# Mutating a minibinder against an Arabidopsis EMC8/9 homolog

Target, the ER membrane protein complex subunit 8/9 homolog of Arabidopsis thaliana: MGMGSNGELKYEISQNAYIKLVLHSLRHKTAAVNGVLVGRISPKDDGVVEISDSVPLFHSNLALLPPLEISLIMIEEHYVAQGLSIVGYFHANERFDDVELCGVAKNIGDHISRYFPQAPILLLNNKKLEALSKGKERSPVMQLCVKDASKNWRVVGADGGSKLLLKEPSANVVLSDYISSEKWKDVTDVDDHLDDVTKDWLNPGLFN

Starting minibinder, 82 residues: MKEEIFKLVLEGDSAEIFRQLKRQGFSFGQLSLFFALFKLVRELALETDGKESERLRRKTDEVLQRIVNDPRLKKFFKELIQ

In silico complex, binder last:
């Protein structure tokens, strides 16, 4: 009993999915940001969730569920031809030193988990991001949060690095290079699209 | 026409409007334009600061103008307003 939780799953995130969500947070340093993770359950191992892309969504009024619902529908329709769907949620808190999974993030995570029960929340850890910029961080700069058998969100502890894996080992080197070249200036989310509707919040060509 | 579209989005069933746009095969860009309007209308309704409200009104008007300048979106909303 009790151990049907997502805590036993592994999550493998692609370099581009990882870098995009981190750059999204850097684009809007004074605001909380969020978005969704796109992927699938691995066809080779149903204990692994493959995260292939991330989609920046909001840096303003993150708690509004109706705009989130519209974004989820648009994203699902876009990715269905690729055999991909929404598999998770990412969140970065407004304050640098805030490492807590807030109620808004839990509510949105609950919403997504109704459609994909294995969905994690990836919570940006600003201290890890700072350590990465100093060359001291080899793991992903997000905290993995999963829903346990009691339907509560739990942060996967110090061994979270073994449950959240970078598909490409060099991803933190590439991310560091993009931070140095200020690539985050090129990231568009839905709220940026509101300011300039010619910008595409799916970020086609961001890494070309 | 812009005021009528604004009122329709604010007071109407925006989920149904979105589904109708999807069913009629509007492009991702056209759907995103409606999505921008939808979110701006909601943010404007929540905003209490006068300067920020004026900024949001200007952005909302810009999006409405692009909608009425799109012949297919204009026709869609014209039929919906009747």

The target site joins a largely hydrophobic stretch, including Leu64, Pro66, Pro67, Ile70 and Met74, to a helix bearing Asp191, His193, Leu194 and Asp195. Binder helix 3 lies across both, flanked by helices 2 and 4. Below, target residues are always identified as such; all others belong to the binder.

Each round mutates the template, the best design so far. All structures and binding changes are computed predictions, unconfirmed by measurement.

## Helix 3 and the acidic flank

Q: Does p.Ser32Val + p.Phe35Val improve or worsen binding?

A: It greatly worsens predicted binding, so the template stays. On helix 3, Ser32 hydrogen-bonds to target His193 and Trp201, while Phe35 nestles among target Phe58, Pro67, Ile70, Ser71, Met74, Val190 and Trp201. The mutant cannot be placed reliably on the target. Valine offers neither a hydroxyl nor a ring, and either loss could be responsible.

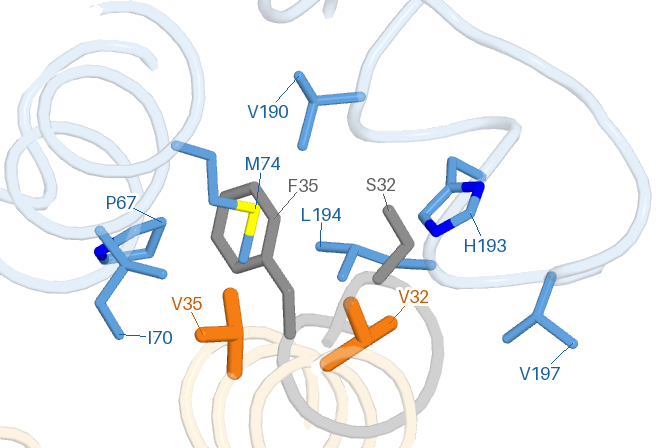
p.Ser32Val + p.Phe35Val near target Ile70, Met74 and His193, with old side chains gray, new ones orange and target residues blue. Only one of the repeated predictions is pictured each time, with dashes for its possible hydrogen bonds; some don't hold up in repeat predictions, and the text doesn't count them.

Q: True or false: p.Lys59Leu makes the binder weaker.

A: False; predicted binding barely shifts, and Lys59 stays. Leucine still rests against target Asp195 but cannot form lysine's salt bridge, suggesting that this helix 4 charge pair contributes little.

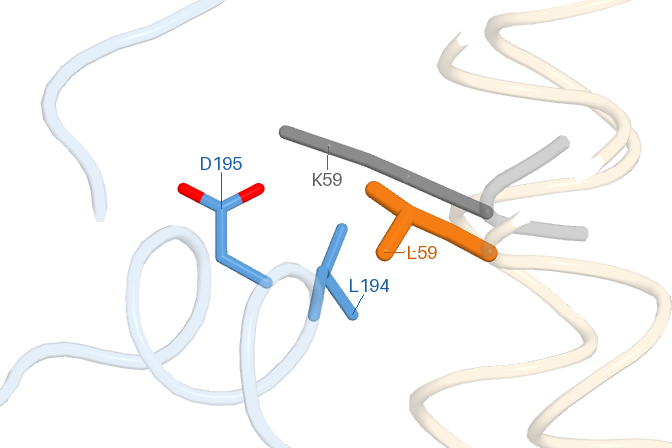
p.Lys59Leu beside target Leu194 and Asp195.

Q: Is p.Glu43His an upgrade?

A: No, a large predicted downgrade, and it is dropped. Glu43 on helix 3 sits near the like-charged target Asp191, so replacing it looks attractive. Yet histidine only grazes target Asn61, Phe35 loses target Trp201, and Lys39 loses both target Phe58 and its hydrogen bond to the target Ser60 backbone. Disturbing these neighbours may outweigh any relief from repulsion.

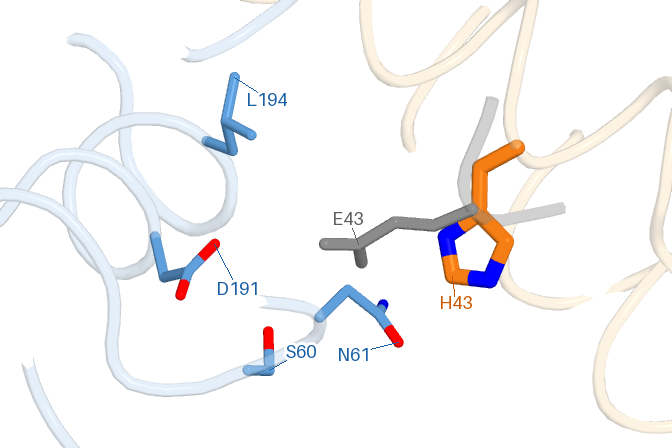
p.Glu43His near target Ser60, Asn61 and Asp191.

Q: Can you tell whether p.Ser32Asp improves or worsens binding?

A: It greatly improves predicted binding, giving a new template. Aspartate still hydrogen-bonds to target His193 and Trp201 and also reaches target Met74. Further along, Glu43 gains hydrogen bonds to target Ser60 and Asn61, although Phe28 and Leu33 shed some packing. The carboxylate may be a better acceptor than serine's hydroxyl, and the helix may sit better overall.

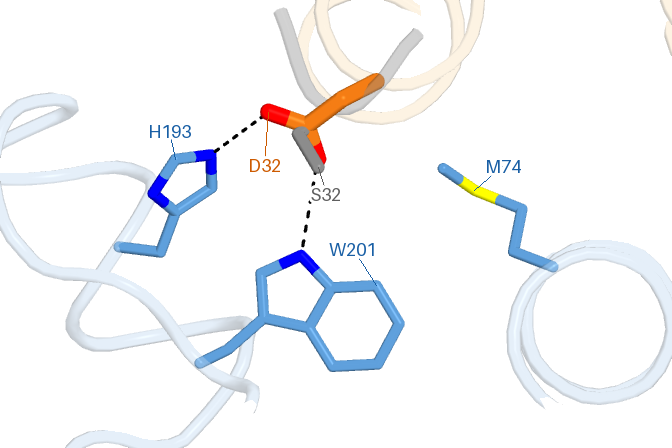
p.Ser32Asp among target Met74, His193 and Trp201.

Q: True or false: p.Asp32Asn + p.Phe35Tyr weakens binding.

A: True, it is predicted to be far weaker, and neither mutation is kept. Asp32's hydrogen bonds and Phe35's packing give way to a complex too uncertain to interpret. Asparagine removes a charge and tyrosine's hydroxyl may crowd the pocket, but this round cannot separate their effects.

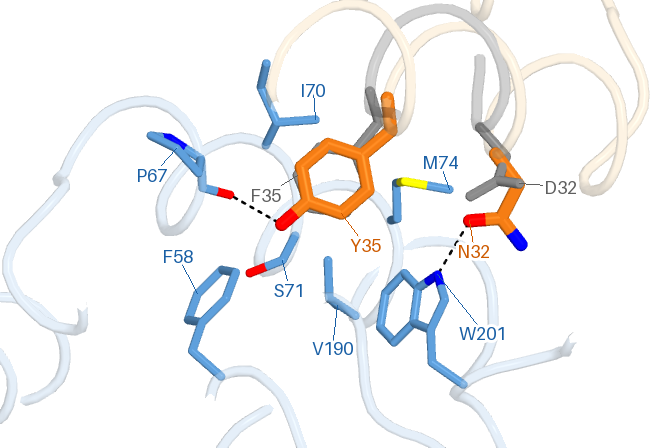
p.Asp32Asn + p.Phe35Tyr with target Phe58, Ser71, Met74 and Trp201.

## Around the target's prolines and Leu194

Q: Is p.Phe38Val + p.Arg42His an upgrade?

A: Yes, a slight predicted upgrade, and both helix 3 mutations enter the template. Valine covers target Pro66, Pro67 and Ile70 as phenylalanine does. Where arginine merely brushes target Leu64, histidine lies against target Leu64 and Pro66; a compact ring may suit that nonpolar surface. Elsewhere, Phe34 gains target Ile70 and Asp32 loses its hydrogen bond to target Trp201. Neither mutation can be credited alone.

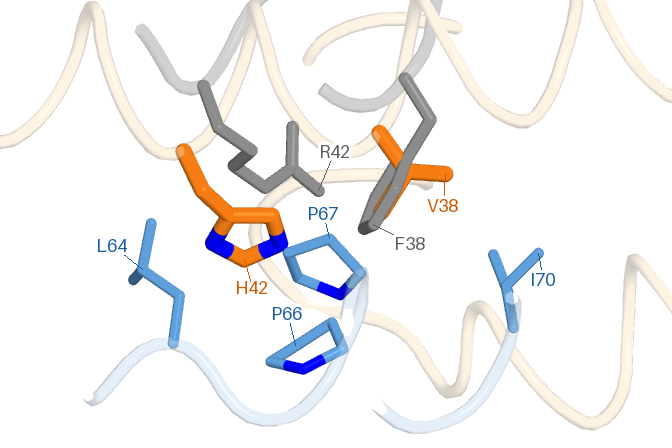
p.Phe38Val + p.Arg42His beside target Leu64, Pro66, Pro67 and Ile70.

Q: Does p.Leu46Met help or hurt binding?

A: Neither; it looks neutral in the prediction, and Leu46 stays. Both side chains reach from helix 3 to target Leu64, which apparently accepts either hydrophobic partner.

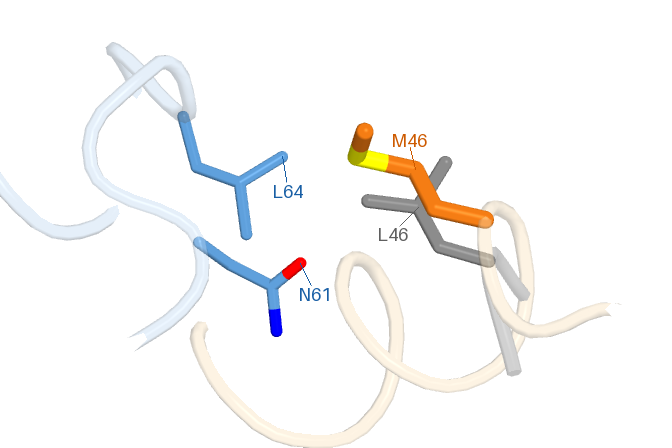
p.Leu46Met near target Asn61 and Leu64.

Q: True or false: p.Lys59Tyr gives a weaker binder.

A: False; computed binding hardly moves, and the template stands. The salt bridge to target Asp195 is exchanged for a hydrogen bond to the target Leu194 backbone. Again, the positive charge seems dispensable.

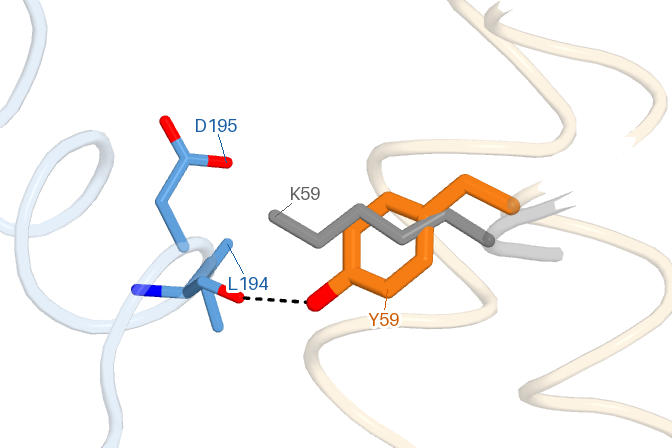
p.Lys59Tyr next to target Leu194 and Asp195.

Q: Is p.Phe34Tyr + p.Lys39Leu an upgrade?

A: No, a predicted downgrade, so this helix 3 pair is discarded. Tyrosine keeps only a trace of Phe34's contact with target Ile70. Leucine preserves Lys39's packing against target Phe58, Pro67 and Leu194, but forfeits its salt bridge to target Asp191 and hydrogen bond to the target Ser60 backbone. Glu43's hydrogen bonds vanish too. Losing this polar network is a plausible cause, though tyrosine may share the blame.

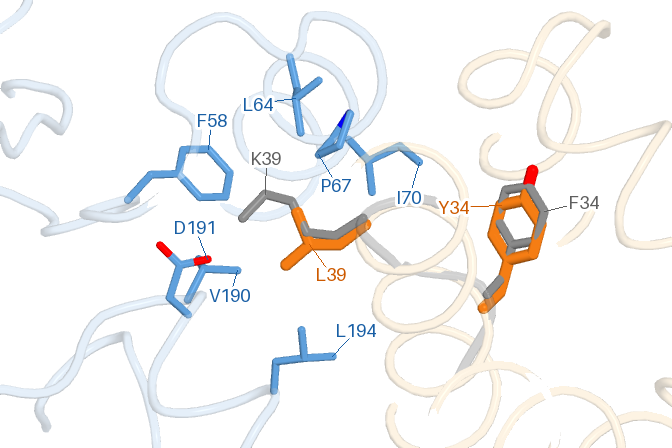
p.Phe34Tyr + p.Lys39Leu with target Phe58, Ile70, Asp191 and Leu194.

Q: Does p.Ser14Val improve or worsen binding?

A: Neither, by prediction, so Ser14 remains. On helix 2, valine settles against target Pro66 and Ile70, which serine scarcely reaches. However, Phe34 and Val38 both lose target Ile70, so packing may simply be redistributed.

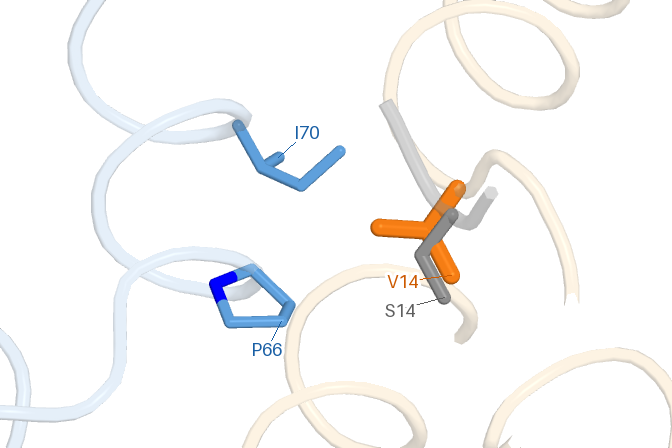
p.Ser14Val beside target Pro66 and Ile70.

Q: True or false: p.Ala36Val makes the binder weaker.

A: False, it becomes a stronger binder in the model, and Val36 joins the template. Alanine on helix 3 only skims target Leu194, whereas valine presses against it; Leu46 also gains target Asn61. The extra methyl groups probably fill a hydrophobic gap without displacing other contacts.

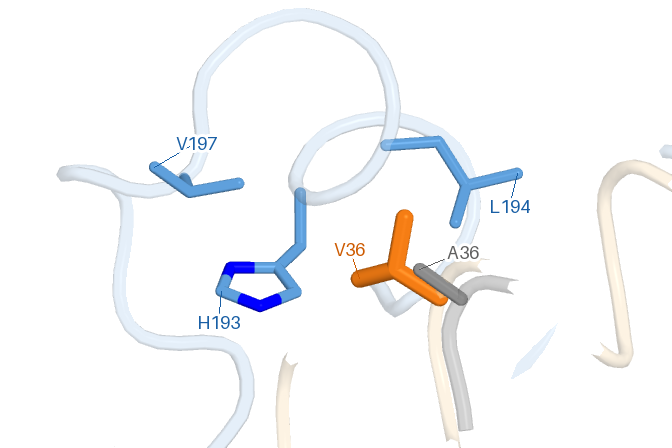
p.Ala36Val near target His193, Leu194 and Val197.

## The target surface from Leu64 to Met74

Q: Is p.Phe18Val an upgrade?

A: No, more of a predicted sidegrade, and Phe18 stays. At this helix 2 position, valine retains target Ile70 and Ile73 but falls short of target Met74. Leu31 picks up that methionine, perhaps compensating for the missing ring.

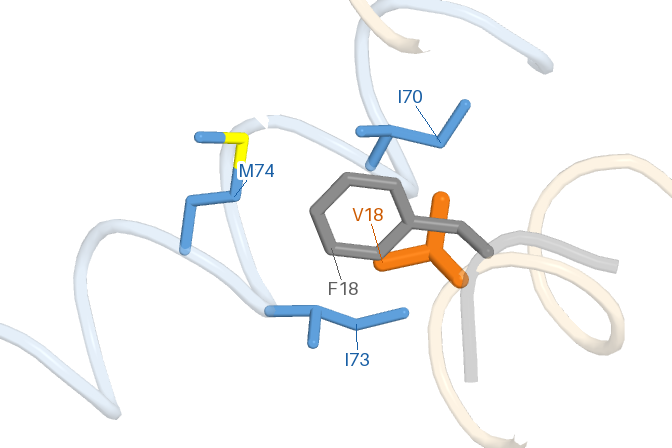
p.Phe18Val with target Ile70, Ile73 and Met74.

Q: Can you tell whether p.His42Met helps or hurts?

A: Neither; modelled binding is similar, and His42 remains. Methionine keeps target Leu64 and Pro66 and adds target Pro67, while Val38 loses both prolines. These neighbours along the helix may be competing for one surface.

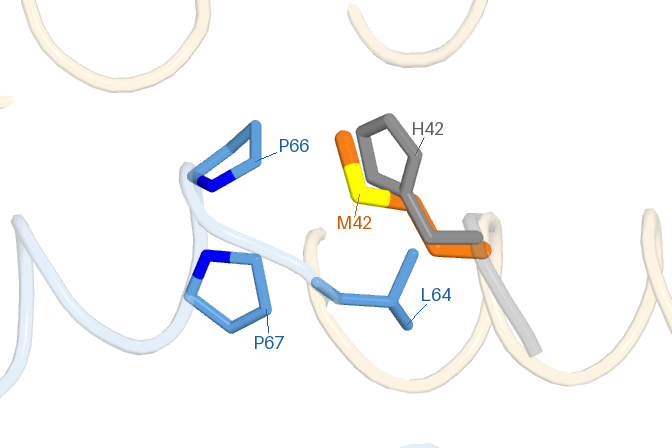
p.His42Met beside target Leu64, Pro66 and Pro67.

Q: True or false: p.Leu46Val weakens binding.

A: False; predicted binding is about the same, and Leu46 is retained. The shorter valine keeps target Asn61 but gives up target Leu64, which Glu43 now touches. Leucine's extra reach appears unnecessary.

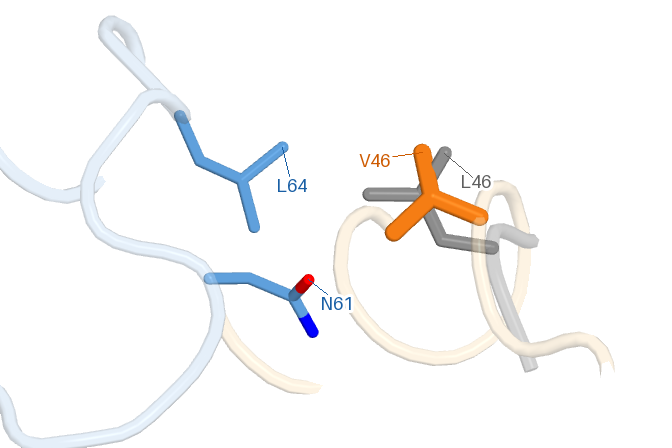
p.Leu46Val next to target Asn61 and Leu64.

Q: Is p.Phe35His an upgrade?

A: No, a computed sidegrade, so Phe35 stays. Histidine loses target Pro67 but still fits among target Ile70, Ser71, Met74, Val190 and Trp201, and hydrogen-bonds to that serine. The new bond may offset the cost of burying a more polar ring.

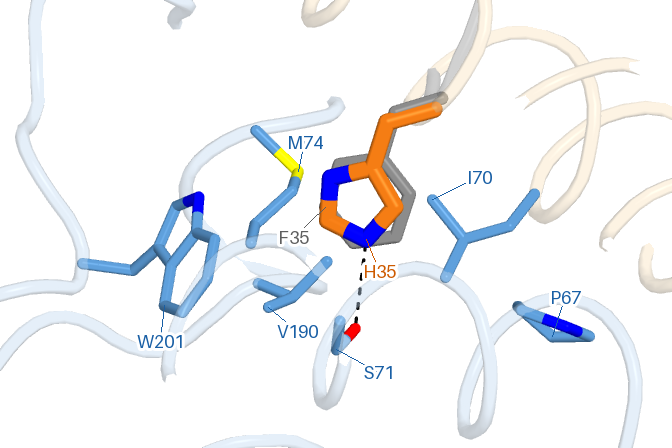
p.Phe35His among target Pro67, Ser71, Met74 and Trp201.

Q: Does p.Phe34Met improve or worsen binding?

A: Neither; the prediction is neutral, and the template is unchanged. Phe34 leans on target Ile70, while methionine finds no lasting target partner, suggesting that this contact matters little.

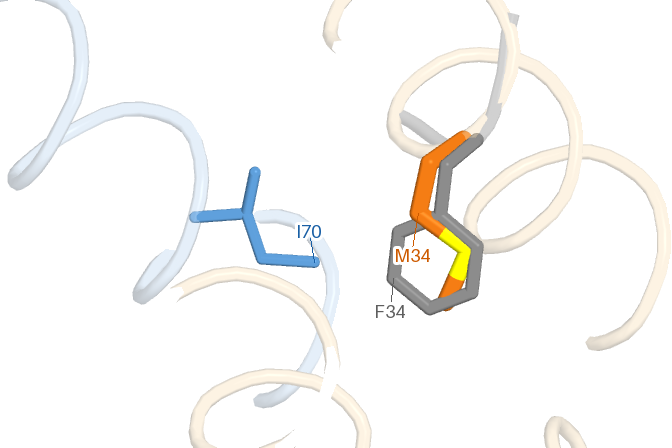
p.Phe34Met near target Ile70.

## The whole interface

The best design carries p.Ser32Asp + p.Ala36Val + p.Phe38Val + p.Arg42His. Its interface is confidently modelled, and it is predicted to bind far better than the start.

Its sequence: MKEEIFKLVLEGDSAEIFRQLKRQGFSFGQLDLFFVLVKLVHELALETDGKESERLRRKTDEVLQRIVNDPRLKKFFKELIQ

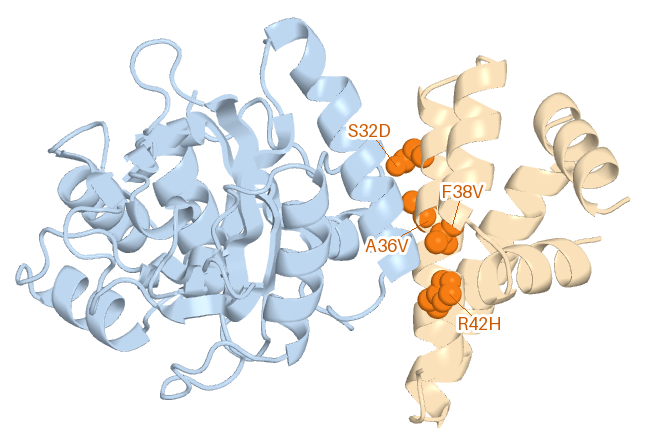
The final complex, with the target pale blue, the binder pale orange and side chains that differ from the start as orange spheres.

The predictions favor an interface carried by helix 3. The clearest preferences, each isolated by a single mutation, are aspartate at 32, facing target His193, and valine over alanine at 36, against target Leu194. Position 35 suits a phenylalanine or histidine ring in the pocket by target Met74 and Trp201. Val38 with His42 brings a slight benefit over the target's prolines.

The predictions also favor keeping Lys39 and Glu43, which tie the helix to the target's Ser60 and Asn61 loop, with Lys39 bridging to target Asp191. They argue against histidine at 43 and against three pairs whose members are untested alone: Val32 with Val35, Asn32 with Tyr35, and Tyr34 with Leu39. Positions 14, 18, 46 and 59 tolerate the replacements tried, as 34 and 42 tolerate methionine. Added hydrophobic bulk seems most useful where it fills a gap and leaves its neighbours' packing and hydrogen bonds intact.